# Designing a nanobody against a Caulobacteraceae UrcA family protein

Target, a UrcA family protein: MKTLSILAVSLLACAGASFAQTRAAFSVEALVANAPAYVSSRYAQSELPSGLIAELTAAGFECQHSATGSECTRSREASPVCFDVVRVDITAESVSADQNRLCMGAEE

Starting nanobody, numbered sequentially like the target: QVQLVESGGGLVQAGGSLRLSCAASGFIFSSYIMYWYRQAPGKEREWVAAINPSGRMTEYADSVKGRFTISRDNAKNTVYLQMNSLKPEDTAVYYCYVKRGDDYWGQGTQVTVSA

All structures and binding effects here are model predictions, not experimental findings.

## Candidate 1

Problem: The starting nanobody is the first template, the design to beat. Do I33F in CDR1 and N52I in CDR2 together make association with the target less stable?

Solution: Yes, predicted association becomes less stable. In the template, I33 packs against target F83, L102, C103 and M104, and N52 against F83 and M104. The candidate cannot be placed reliably on the target, so its contacts are unknown and neither change can be singled out.

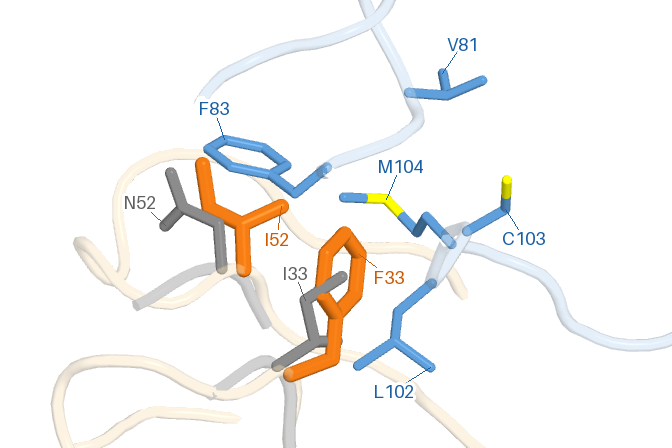
I33F and N52I near target F83, L102 and M104, with old side chains gray, new ones orange and target residues blue. Throughout, dashed lines are the polar contacts of just the one model drawn; a bond that most other predictions lack is treated as absent in the text.

## Candidate 2

Problem: Would G101R, in CDR3, be preferred over the template for engaging the target?

Solution: No, neither is predicted to bind better. Glycine only grazes the target, whereas arginine forms salt bridges with target D89 and D98. It also lies against the like-charged target R87, and binder R100 loses its packing and backbone hydrogen bond there. These costs may cancel the gains, which include a backbone hydrogen bond from binder F27 to target Q64.

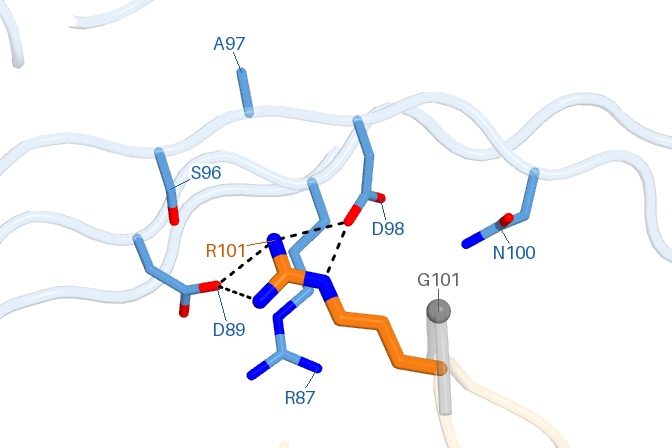
G101R with target R87, D89 and D98.

## Candidate 3

Problem: Is S31G, in CDR1, an upgrade for binding?

Solution: No, it is predicted to be a sideways move. Serine hydrogen-bonds to target T73, while glycine merely brushes target S75 and V85. The lost bond seems to count for little.

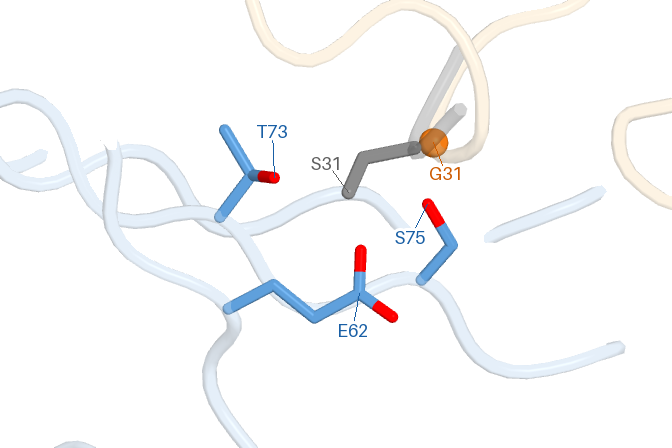
S31G with target E62, T73 and S75.

## Candidate 4

Problem: Is T58S, in CDR2, beneficial, detrimental or neutral?

Solution: Beneficial, by prediction, and this becomes the template. Threonine hardly reaches target M104, and serine, a methyl group smaller, makes no lasting contact with the target. The contacts do not explain the gain.

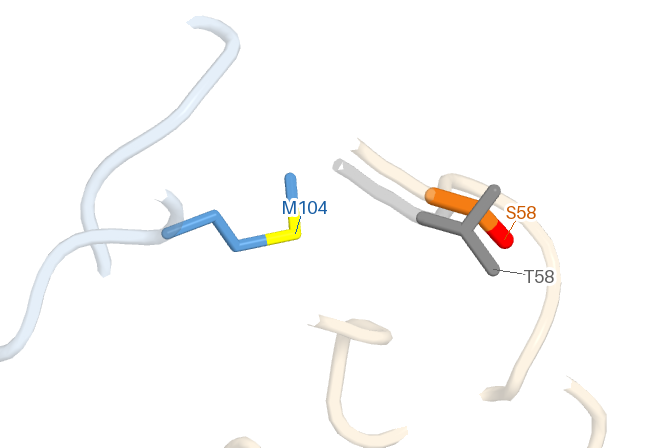
T58S near target M104.

## Candidate 5

Problem: With S58 in place, does G101R make association less stable?

Solution: No, computed stability is about the same. Arginine again replaces a glancing contact with salt bridges to target D89 and D98. It again sits against target R87, which loses its hydrogen bond to the backbone of binder R100, so attraction and penalty plausibly balance.

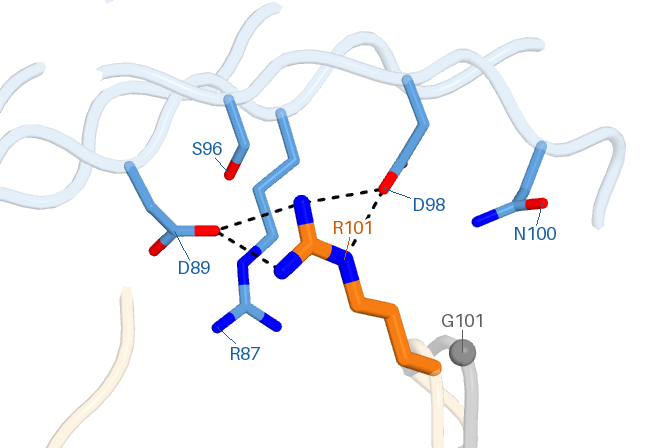
G101R beside target R87, D89 and D98.

## Candidate 6

Problem: Would a candidate with I28T in CDR1 and M57S in CDR2 be preferred over the template?

Solution: No, neither is expected to bind better. I28 packs against target E62, C63, Q64, C72 and T73. Threonine gives up E62 and C72 but adds hydrogen bonds to target E71 and T73. At position 57, serine keeps only a trace of methionine's packing on target P80 and M104. The pair does not reveal what each change does alone.

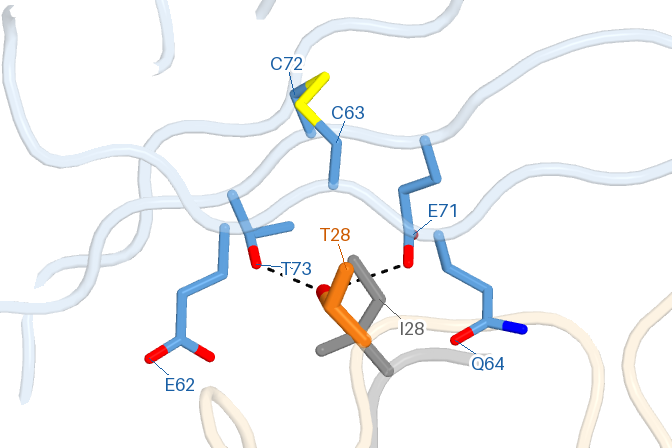
I28T with target E62, C63, Q64, E71, C72 and T73.

## Candidate 7

Problem: Is R100V, in CDR3, an upgrade?

Solution: No, the prediction is a sideways move. Arginine forms a salt bridge with target E71 and a backbone hydrogen bond with target R87, but brings two positive charges close together. Valine simply packs against R87. Removing the repulsion may make up for the lost bonds.

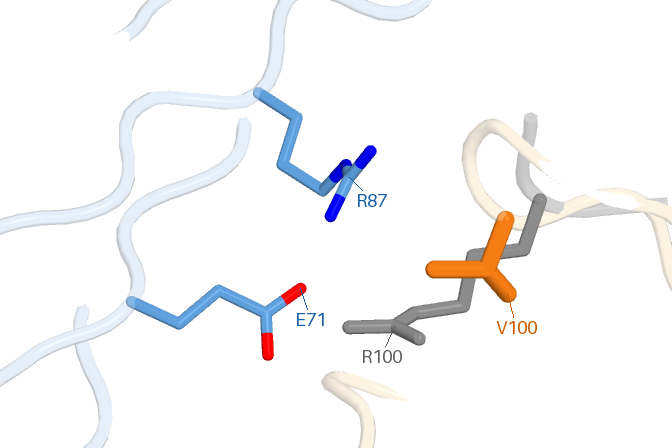
R100V with target E71 and R87.

## Candidate 8

Problem: Which label fits I28T alone: beneficial, detrimental or neutral?

Solution: Detrimental to predicted binding. Threonine again gains hydrogen bonds to target E71 and T73 while losing contact with E62 and C72. Polar bonds seem a poor substitute for isoleucine's broader nonpolar packing. M57S may have offset this cost in candidate 6.

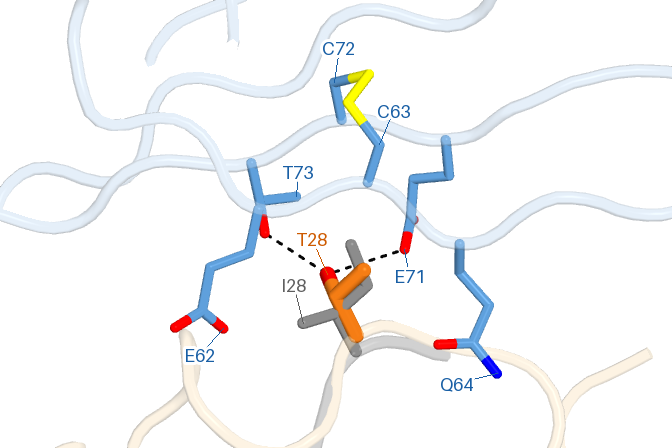
I28T among target E62, E71, C72 and T73.

## Candidate 9

Problem: Does R100A make association less stable?

Solution: No, modelled stability is about the same. Alanine keeps the backbone hydrogen bond to target R87, while both the salt bridge to target E71 and the repulsion from R87 disappear. Together with the valine result, this suggests that the arginine side chain adds little overall.

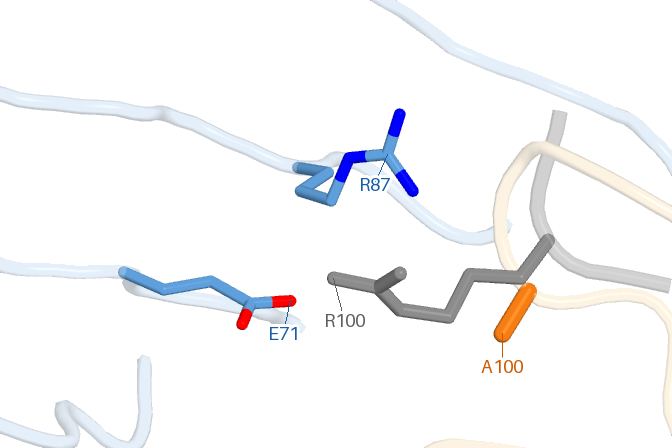
R100A with target E71 and R87.

## Candidate 10

Problem: Would I28L be preferred over the template?

Solution: No, the template is predicted to bind better. Leucine keeps most of isoleucine's contacts but misses target C72. Binder S30 loses its hydrogen bond to target E62, and binder Y32 trades packing on target L102 for a hydrogen bond to E71. Since leucine is just as large and nonpolar, isoleucine's shape probably matters.

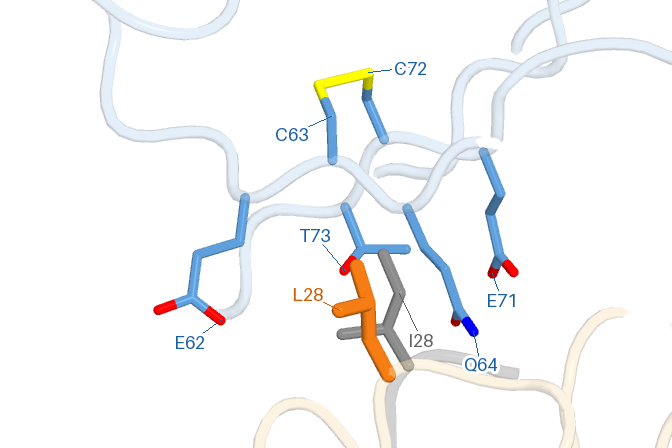
I28L with target E62, C63, Q64, C72 and T73.

## Candidate 11

Problem: Are M57K and G101R together an upgrade?

Solution: Yes, they are a predicted upgrade, and both enter the template. Lysine exchanges methionine's packing on target P80 and M104 for a salt bridge with target E77. Binder R101 pairs with target D89 and D98, again at the cost of binder R100's backbone bond to target R87. G101R alone was neutral on the same template, so the gain likely comes from lysine, by itself or in concert with arginine.

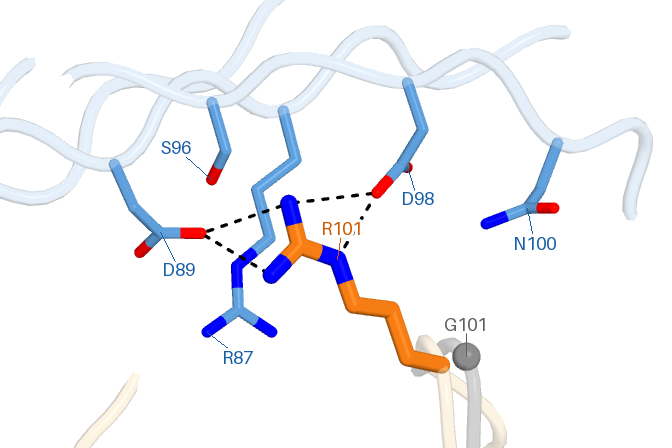
G101R with target R87, D89, D98 and N100.

## Candidate 12

Problem: Is N52S, in CDR2, beneficial, detrimental or neutral?

Solution: Strongly beneficial in the prediction, and it joins the template. Serine packs against target F83 and M104, as asparagine does, and binder F27 gains a backbone hydrogen bond to target Q64. A smaller side chain may let the nanobody settle more snugly on this nonpolar patch, though the contacts alone hardly explain so large a gain.

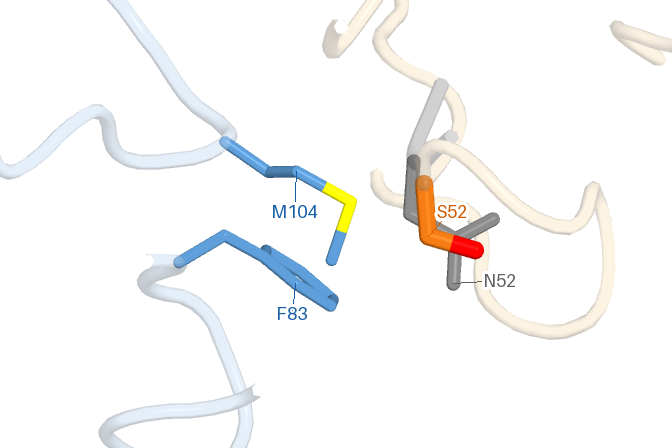
N52S with target F83 and M104.

## Candidate 13

Problem: Do S31V and K57Y together make association less stable?

Solution: Yes, predicted association becomes much less stable. Valine packs against target E62 and T73 but cannot keep serine's hydrogen bond to T73. Tyrosine replaces the salt bridge to target E77 with a hydrogen bond and packing on E77 and P80. Binder I28 also loses target C72 and T73, and binder P53 loses target S75. Either change could be responsible.

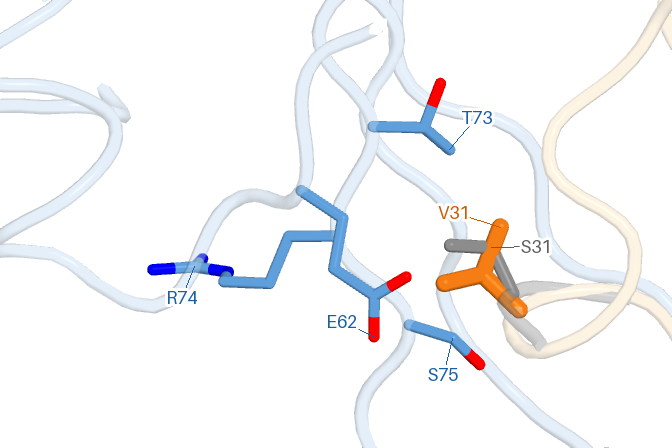
S31V with target E62, T73 and S75.

## Candidate 14

Problem: Would S52W be preferred over the template?

Solution: No, the template is expected to bind far better. Tryptophan still touches target F83 and M104 and also reaches E77. However, binder K57 loses its salt bridge to E77, and binder P53 and E59 lose target S75 and V81, respectively. The large ring seems to crowd its neighbors out of their contacts.

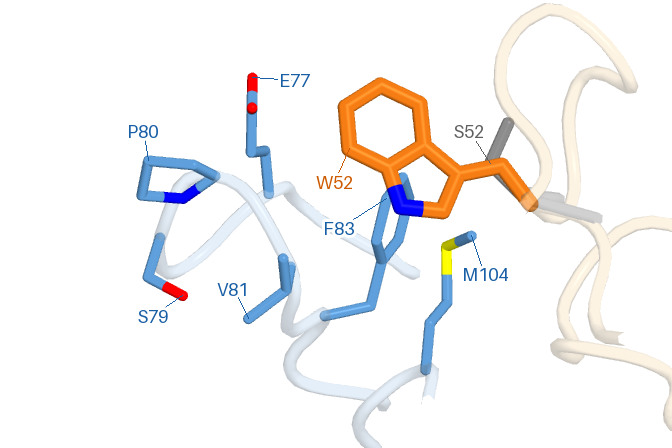
S52W with target E77, V81, F83 and M104.

## Candidate 15

Problem: Is S31W an upgrade?

Solution: No, it is a large predicted downgrade. Tryptophan drops the hydrogen bond to target T73, gains one to E62 and spreads over E62, T73, R74 and S75. Binder I28 loses target C72, and binder P53 loses S75. Since glycine was tolerated here on the first template, bulk is a likelier cause than the missing bond.

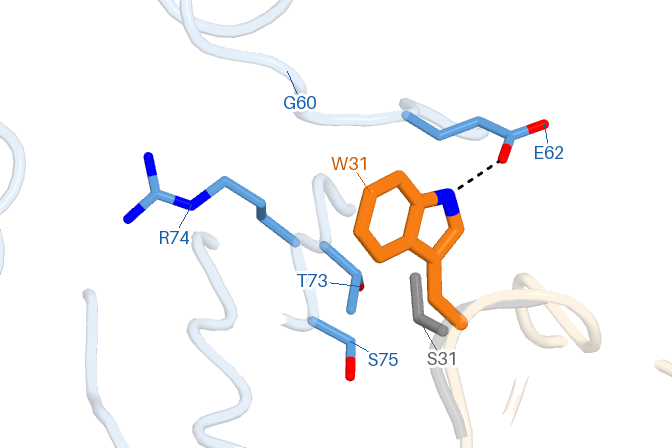
S31W with target E62, T73, R74 and S75.

## Candidate 16

Problem: Are S30R and S31Y, both in CDR1, together beneficial, detrimental or neutral?

Solution: Strongly detrimental, by prediction. Arginine turns serine's hydrogen bond with target E62 into a salt bridge, while tyrosine loses the bond to T73 and covers the same residues as tryptophan. Binder I28, P53 and E59 each lose a contact. This resembles the crowding inferred for S31W, although S30R may contribute.

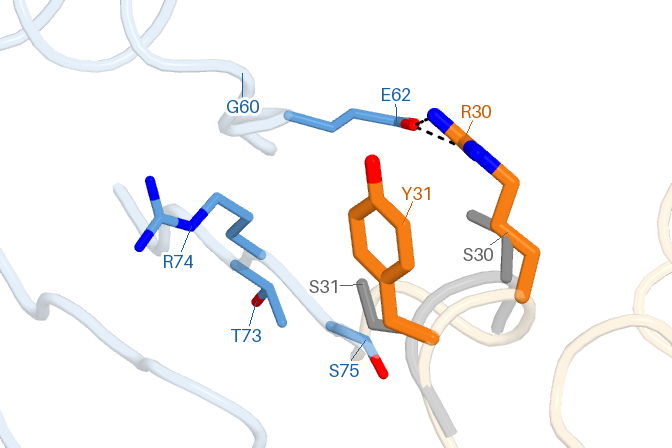
S30R and S31Y with target E62, T73, R74 and S75.

## Candidate 17

Problem: Does I33F alone make association less stable?

Solution: Yes, computed association becomes much less stable. Isoleucine nestles against target F83, L102, C103 and M104, whereas phenylalanine leaves no trustworthy bound structure, as in candidate 1. The rigid ring is probably too large for this site.

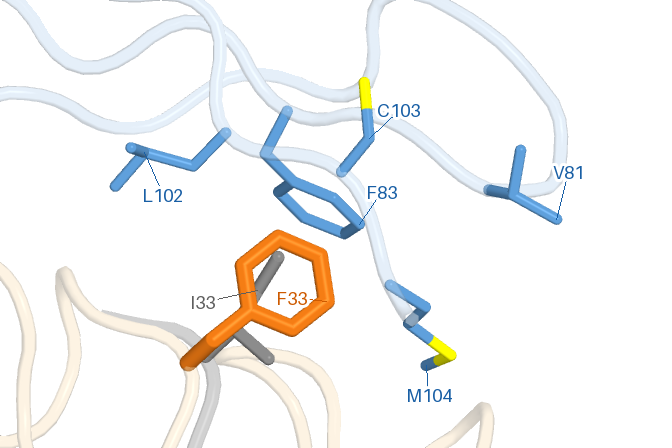
I33F near target F83, L102, C103 and M104.

## Candidate 18

Problem: Would a candidate with Y32R in CDR1 and K99V in CDR3 be preferred over the template?

Solution: No, the template is predicted to bind far better. Tyrosine packs against target T73, V85 and L102. Arginine abandons that surface for a salt bridge with target E71, close to the positive R87. Valine keeps lysine's contact with L102, while binder S31 and P53 both lose their contacts with target S75. The lost aromatic packing is a plausible cause, but neither change is tested alone.

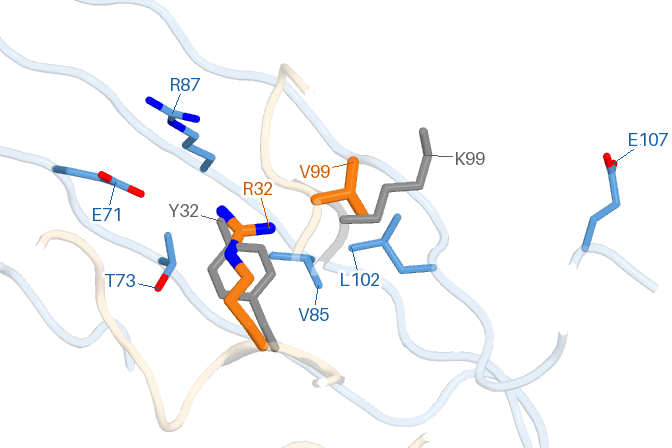
Y32R and K99V with target E71, T73, V85, R87 and L102.

## What this target wants

The best design is candidate 12, which carries N52S, M57K, T58S and G101R. It has a confidently modelled interface and is predicted to bind far better than the starting nanobody.

Final sequence: QVQLVESGGGLVQAGGSLRLSCAASGFIFSSYIMYWYRQAPGKEREWVAAISPSGRKSEYADSVKGRFTISRDNAKNTVYLQMNSLKPEDTAVYYCYVKRRDDYWGQGTQVTVSA

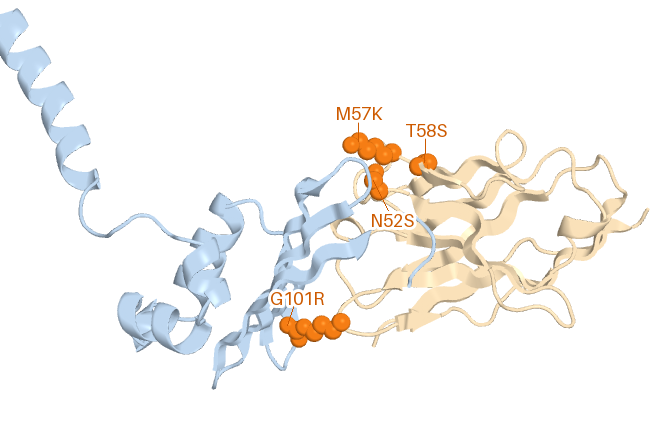
The final complex, with the target pale blue, the binder pale orange and the side chains that differ from the start as orange spheres.

The predictions favor close-fitting nonpolar side chains at two sites: binder I28 against target E62 to Q64, C72 and T73, and binder I33 against target F83 and L102 to M104. Between them, binder Y32 covers target T73, V85 and L102 and appears worth keeping. Binder positions 31 and 52 do best small, with serine at both. Serine is also favored at 58, for reasons the contacts leave open.

Among charged residues, the predictions favor binder K57 facing target E77, at least alongside R101. Salt bridges from binder positions 100 and 101 bring little by themselves, probably because target R87 lies so close.

The changes to avoid are threonine or leucine at binder position 28, phenylalanine at 33, and large rings at 31 or 52. Extra contacts at one position tend not to pay when they cost the neighboring residues theirs.